Mutations in a minibinder for a DUF2513 domain-containing protein

The target was a DUF2513 domain-containing protein from Planococcaceae.

Target sequence: MKLNHDCVRDLLMAVEELPNITMLYSLVYLSENGHLKNCDYSLDDLAYTASRLREANYLHASPNQSADYYYVKNLTYDGHLFLDSIRDPLIWKKTKEATSTVASVSLKTVFELGTQLGTQFVKKAIGLD

Starting binder sequence: GASGRTIFEFLVPAEEAEAVIREMVEEDGYVLLDARPAHLYIPDIDDRPDGADYAVLRARRRQ

Predicted structure:
Amino acid sequence: MKLNHDCVRDLLMAVEELPNITMLYSLVYLSENGHLKNCDYSLDDLAYTASRLREANYLHASPNQSADYYYVKNLTYDGHLFLDSIRDPLIWKKTKEATSTVASVSLKTVFELGTQLGTQFVKKAIGLD
Amino acid sequence: GASGRTIFEFLVPAEEAEAVIREMVEEDGYVLLDARPAHLYIPDIDDRPDGADYAVLRARRRQ
């Protein structure tokens, strides 16, 4: 499967809003509650995305043997930093536009671009072009 | 709707399980279907190599 960067952002946002920091939640719970309820991702899409985010050390998650694929707890520190770099819808739009002409873009490249665009946005807002 | 028949699973540290179950049933509108003990080592979450005690909760929304 190919990593869907919109799904990456949506999954991280959904995990961030989970109310109990001591619990682990199944992906089925996430797909039917909160932010992801309004998205159109399959459990397979979410599971693949969760597996990549766990390997990238952005997400605390545990594989399970059931049809739910993963229990998810919360974002790692690096996961929060990554999400923050692309959280703003304008920055996200520009990050996707900047990467749209490249055949393959890593999460590391997405993070670097989101951060760079965020810095440019702040500099412009305070007159430090 | 469809979520009324969906069974959700949760892992909860054993020492938190009673309080979490009470909140789920009394405040959050769940029907608890099952609660099973599990002893697990979850990499990146559990610091100790001997793992930790959890409850595996299965629940559905009350409809």

All structures and outcomes described here were computed, not measured, and real binding may differ.

The Y54L variant probably bound less strongly than the starting design, which served as the first template. Binder Y54, in the third strand, only grazed target L24, and leucine made no steady contact. Binder I42 gained packing against L24, but the backbone of binder E9 lost a hydrogen bond to target S26. The larger aromatic side chain may have helped support the binding face, and it was kept.

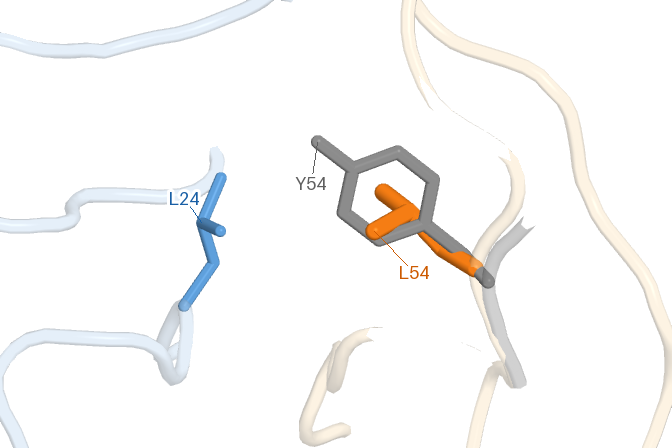
Y54L beside target L24, with the old side chain in gray, the new one in orange and target residues in blue. The close-ups each come from a single predicted structure, whose polar contacts are dashed; only those that persist from model to model count as bonds in the text.

With A2S, the predicted interaction with the target was essentially unaffected. Neither alanine nor serine at this loop position near the binder's N-terminus made steady contact with the target, so the added hydroxyl had no evident partner there. The template stayed as it was.

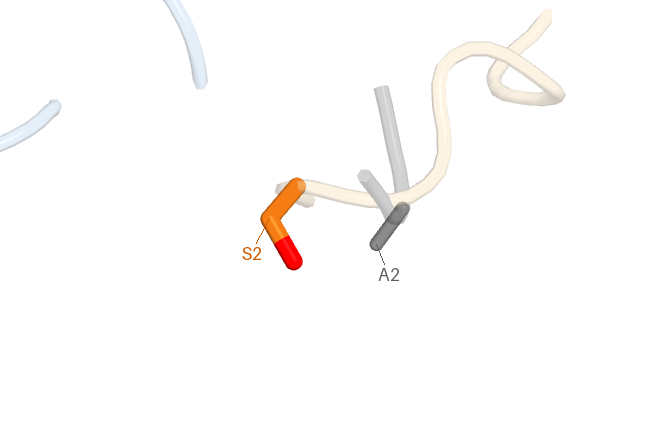
A2S, with no target residue close enough to be drawn.

Variant I45V had a predicted affinity similar to the template's. Valine in this binder loop packed against target H60 and K73 just as isoleucine had, and binder I42 picked up contact with target L24. Either branched hydrophobic side chain seemed adequate for the patch, and isoleucine remained.

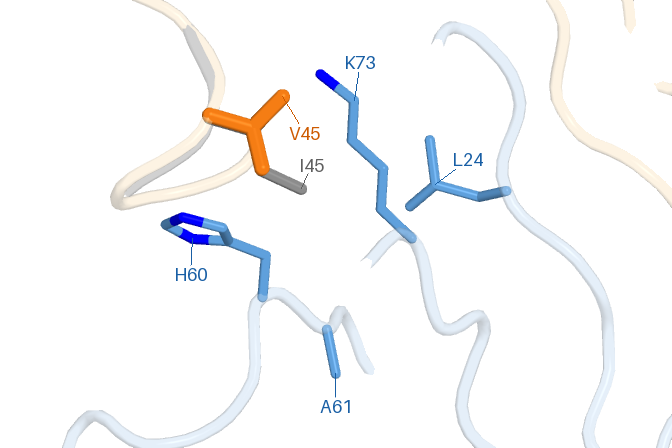
I45V with target L24, H60, A61 and K73.

For the S3D variant, predicted affinity stayed level. Binder S3, in the N-terminal loop, brushed target E32, whereas aspartate had no steady contact. A carboxylate would be a poor neighbor for a glutamate, but so marginal a contact apparently cost little to give up. The mutation was not adopted.

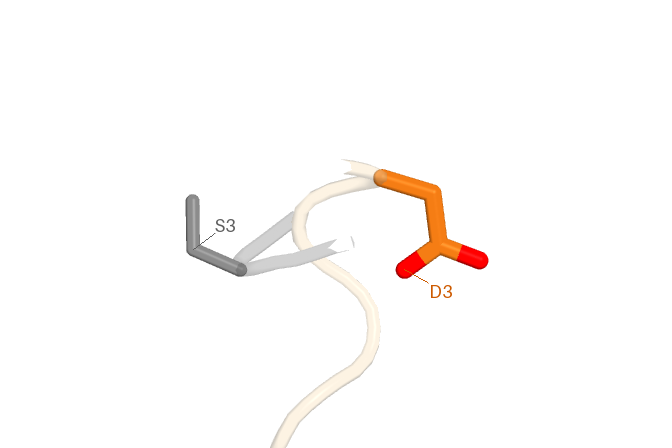
S3D, with the old binder laid onto the new pose and no target residue near enough to show.

The S3A variant probably bound about as strongly as the template, and it too was set aside. Alanine kept the faint contact with target E32. Together with the aspartate result, this suggested that the serine hydroxyl contributed little.

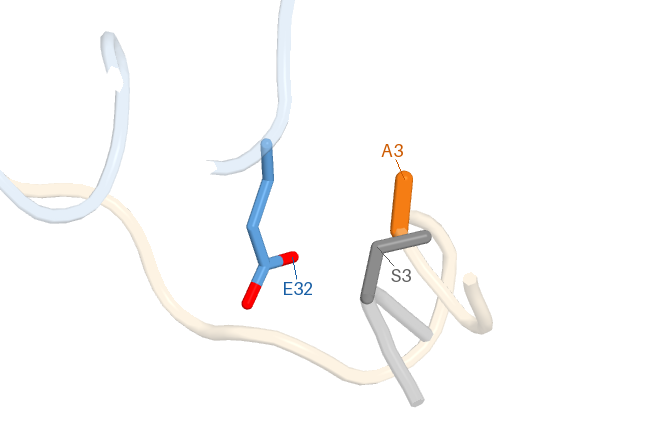
S3A beside target E32.

T6V left the modelled interaction about the same. Binder T6, in the loop before the first strand, both packed against target E32 and formed a hydrogen bond with it. Valine, similar in shape but lacking the hydroxyl, preserved only the packing, and binder P13 also lost contact with target T22. The hydrogen bond appeared dispensable, perhaps because water can satisfy such polar groups equally well. Threonine stayed in the template.

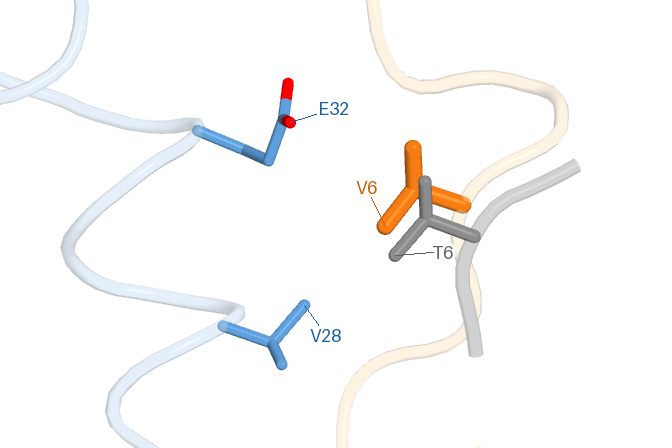
T6V with target V28 and E32.

Variant F10Y had a lower predicted affinity than the template. Binder F10, in the first strand, lay against target M23, Y25 and Y29, a largely nonpolar group well suited to a phenyl ring. With tyrosine, the binder could not be placed with confidence, so its new contacts were unknown. The hydroxyl may have been too bulky or too polar for the site, and phenylalanine was retained.

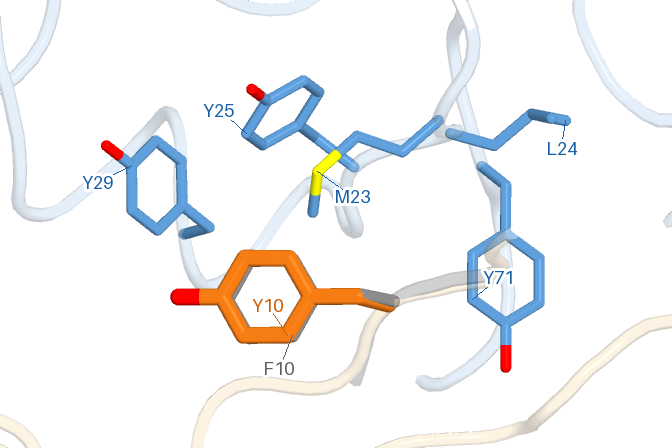
F10Y with target M23, L24, Y25, Y29 and Y71.

For the Y30F variant, predicted affinity rose relative to the template. Binder Y30, in the second strand, made only glancing contact with target Y29, while phenylalanine packed against it. Removing the hydroxyl plausibly let the ring settle closer to its aromatic neighbor without burying a polar group. This design became the template.

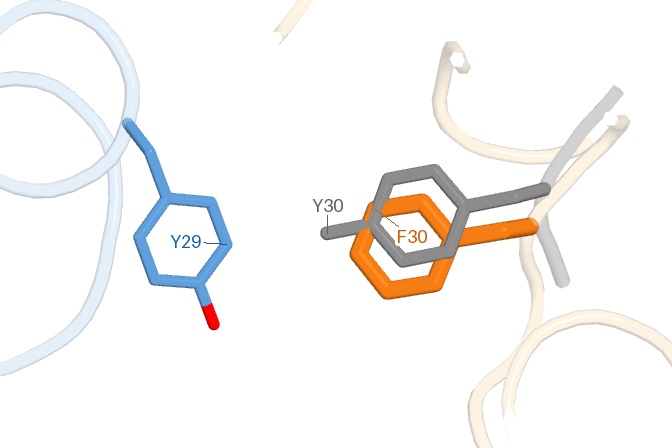
Y30F beside target Y29.

The E16N variant probably bound as strongly as the new template. In the binder's first helix, glutamate and asparagine alike only skimmed target T22. Neither the charge nor the extra length seemed important at this peripheral position, and E16 was kept.

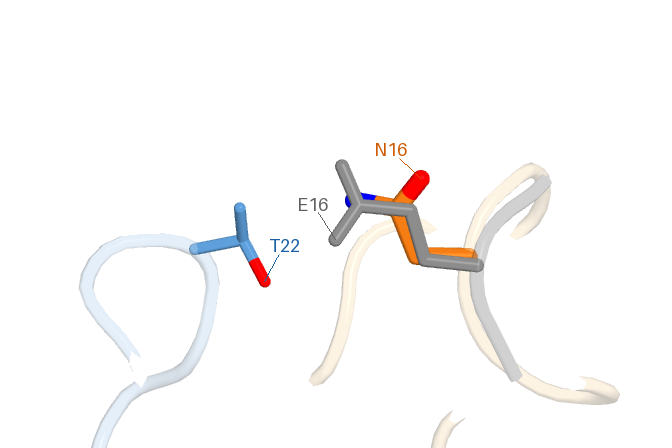
E16N beside target T22.

With L11P, the predicted interaction suffered badly. Binder L11, in the first strand, formed a backbone hydrogen bond with target L24 and packed against L24 and Y71. Proline preserved these contacts, and binder I42 gained packing on L24. The damage appeared two residues away, where binder E9 lost its hydrogen bonds to target S26 and Y71, including the backbone pairing with S26. Proline has a constrained backbone and no amide hydrogen, so it probably distorted the strand that paired with the target. Leucine was retained.

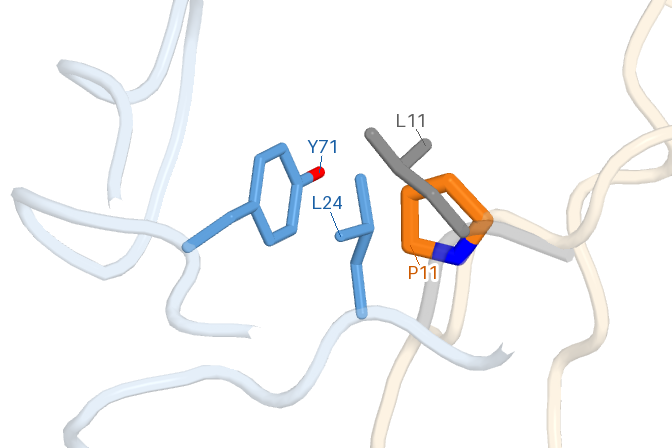
L11P with target L24 and Y71.

Variant F8L had a much lower predicted affinity than the template. Binder F8, in the first strand, spanned target V28, Y29 and E32 on a helix. Leucine still reached V28 and Y29 but not E32, and binder F30 also lost its packing against Y29. Hydrophobicity alone seemed insufficient here, with the reach and flat face of a ring probably needed to cover the surface. The mutation was discarded.

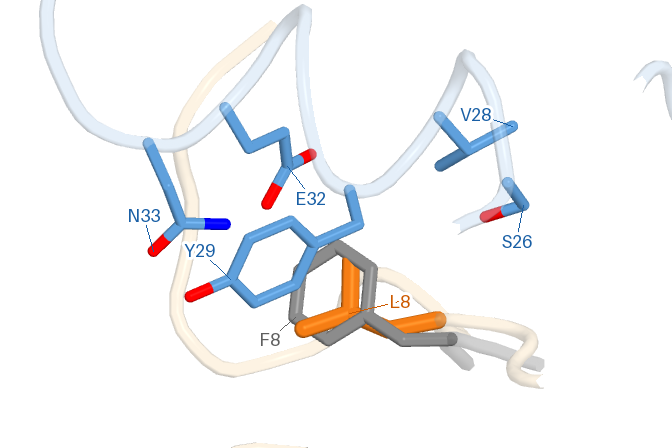
F8L with target S26, V28, Y29, E32 and N33.

For the A59V variant, predicted affinity rose sharply. Neither alanine nor valine at this position in the binder's third strand made steady contact with the target. Elsewhere, binder P13 gained packing against target M23, and the backbone of binder D44 formed a hydrogen bond with target H60. These changes did not readily explain so large a gain. Valine favors strand conformations and fills more space than alanine, so it may have firmed up the binder's own fold. The design, now carrying Y30F+A59V, became the template.

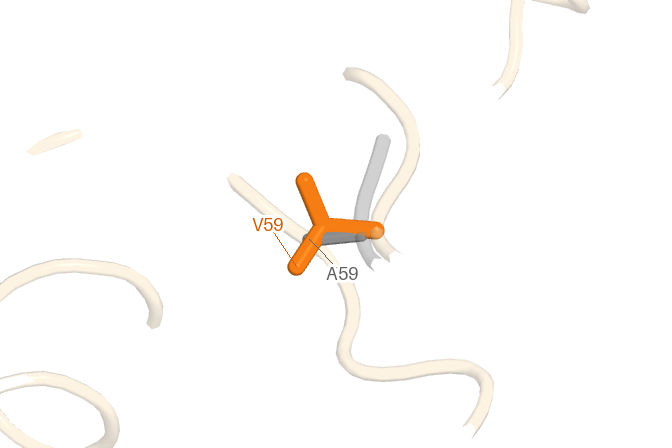
A59V, with no target residue within drawing distance.

The E18D variant probably bound about as strongly as this template. Position 18, in the binder's first helix, had no steady contact with the target before or after the mutation. Shortening the side chain while keeping its charge made no evident difference, and glutamate stayed.

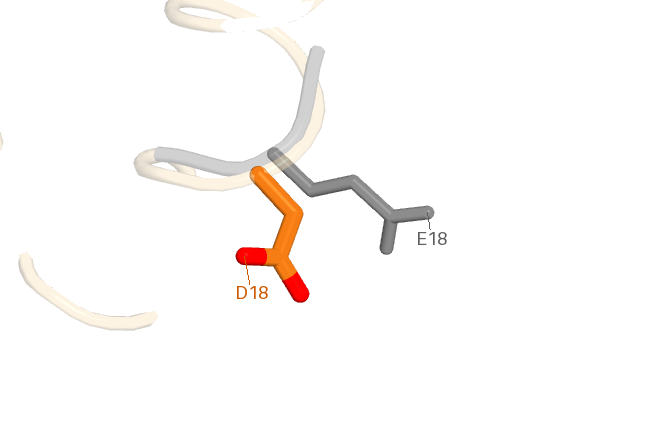
E18D, with no target residue close enough to be drawn.

With E9R, the modelled interaction benefited. Binder E9, in the first strand, used its backbone to bond with target S26, packed against target Y69 and Y71, and formed a hydrogen bond with Y71. Arginine kept the backbone bonds and the packing but gave up the bond to Y71. Its long, positively charged side chain can lie favorably against aromatic rings, which may have outweighed that loss, although no new contact confirmed this. E9R joined the template.

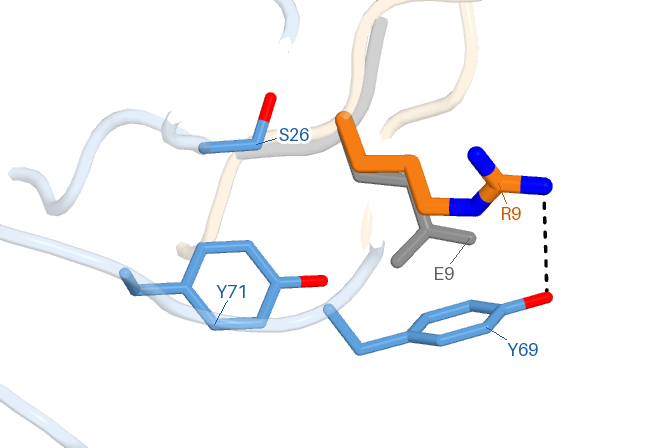
E9R with target S26, Y69 and Y71.

Variant L11H had a far lower predicted affinity than the template. Histidine kept neither leucine's backbone bond to target L24 nor its packing against L24 and Y71, and the binder shifted on the target. Binder T6 and F8 left target E32, and F8 also left V28. In the altered pose, F8 met target M23, while binder T6 and F30 packed on target Y29. A polar ring probably fitted poorly where leucine had lain. Together with the proline result, this suggested that the position needed both a nonpolar side chain and a regular strand backbone, and L11 was kept.

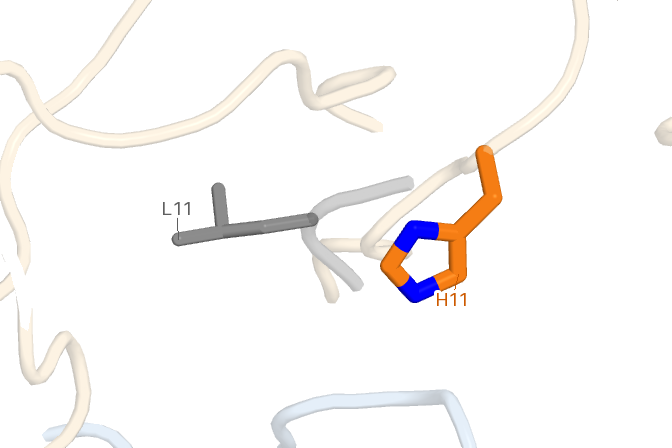
L11H, with the old binder laid onto the new pose and no target residue near enough to show.

For the F8Y variant, predicted affinity stayed level. Tyrosine preserved the packing against target V28, Y29 and E32 and added a hydrogen bond to E32. Unlike binder position 10, this site accommodated a hydroxyl, perhaps because a polar partner lay at its edge. The added bond brought no clear advantage, however, and the template kept phenylalanine.

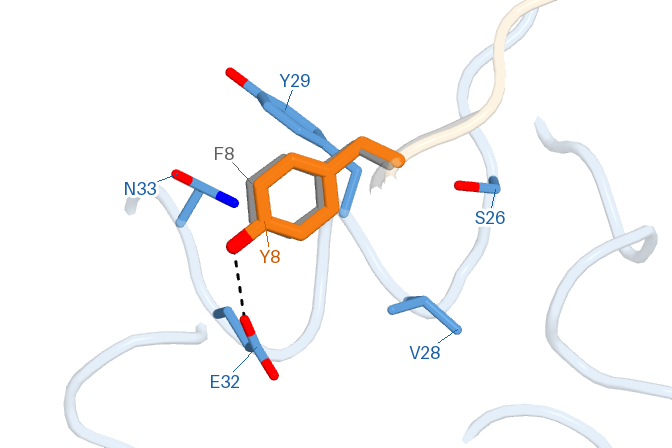
F8Y with target S26, V28, Y29, E32 and N33.

The F8W variant probably bound much less strongly than the template. Tryptophan covered target V28, Y29 and E32 and extended to N33. The binder's N-terminal loop also changed partners: S3 formed a hydrogen bond with target E32, R5 packed on target V28 and made a salt bridge with target D68, and T6 lost its hold on E32. Binder R9, meanwhile, lost its backbone pairing with target S26. The larger ring may have pried the strand away, at a cost the added contacts did not repay. With leucine apparently too small and tryptophan too large, F8 remained.

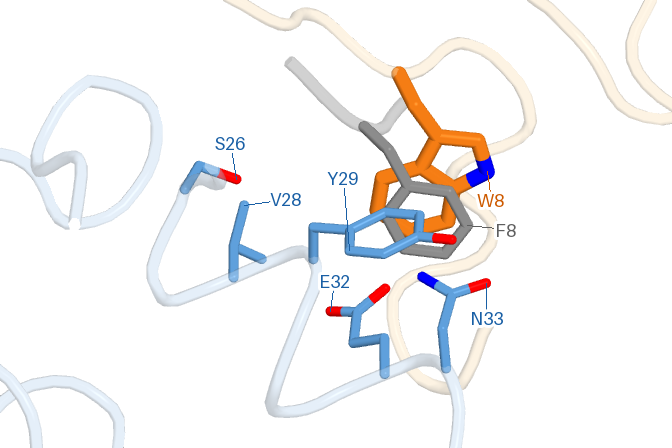
F8W with target S26, V28, Y29, E32 and N33.

The best design overall was E9R+Y30F+A59V. It was predicted to bind far more strongly than the starting design, and its interface was modelled with confidence.

Final binder sequence: GASGRTIFRFLVPAEEAEAVIREMVEEDGFVLLDARPAHLYIPDIDDRPDGADYAVLRVRRRQ

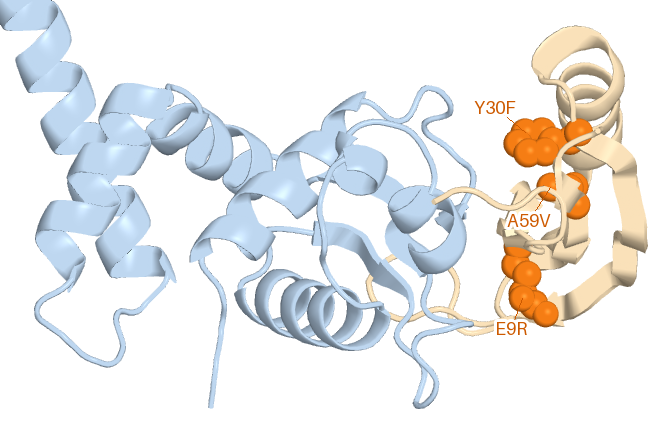
The whole final complex, with the target in pale blue, the binder in pale orange and the side chains that differ from the start as orange spheres.

The predictions favored a binder whose first strand paired with the target's, through backbone bonds from binder positions 9 and 11 to target S26 and L24. Along that strand they favored phenylalanine or tyrosine at 8 against target V28, Y29 and E32; arginine at 9 against target Y69 and Y71; phenylalanine at 10 against target M23, Y25 and Y29; and leucine at 11 against target L24 and Y71. Binder V12, P13 and V20 added nonpolar packing around target M23, and isoleucine or valine served at 45 against target H60 and K73. In supporting roles, the predictions preferred tyrosine at binder position 54, valine at 59 and phenylalanine at 30, although the contact of F30 with target Y29 did not persist in the final model. Binder positions 2, 3, 6, 16 and 18 tolerated the mutations tried. The choices to avoid, by these predictions, were leucine or tryptophan at 8, tyrosine at 10, proline or histidine at 11, leucine at 54, and more generally changes that loosened the backbone bonds to the target's strand.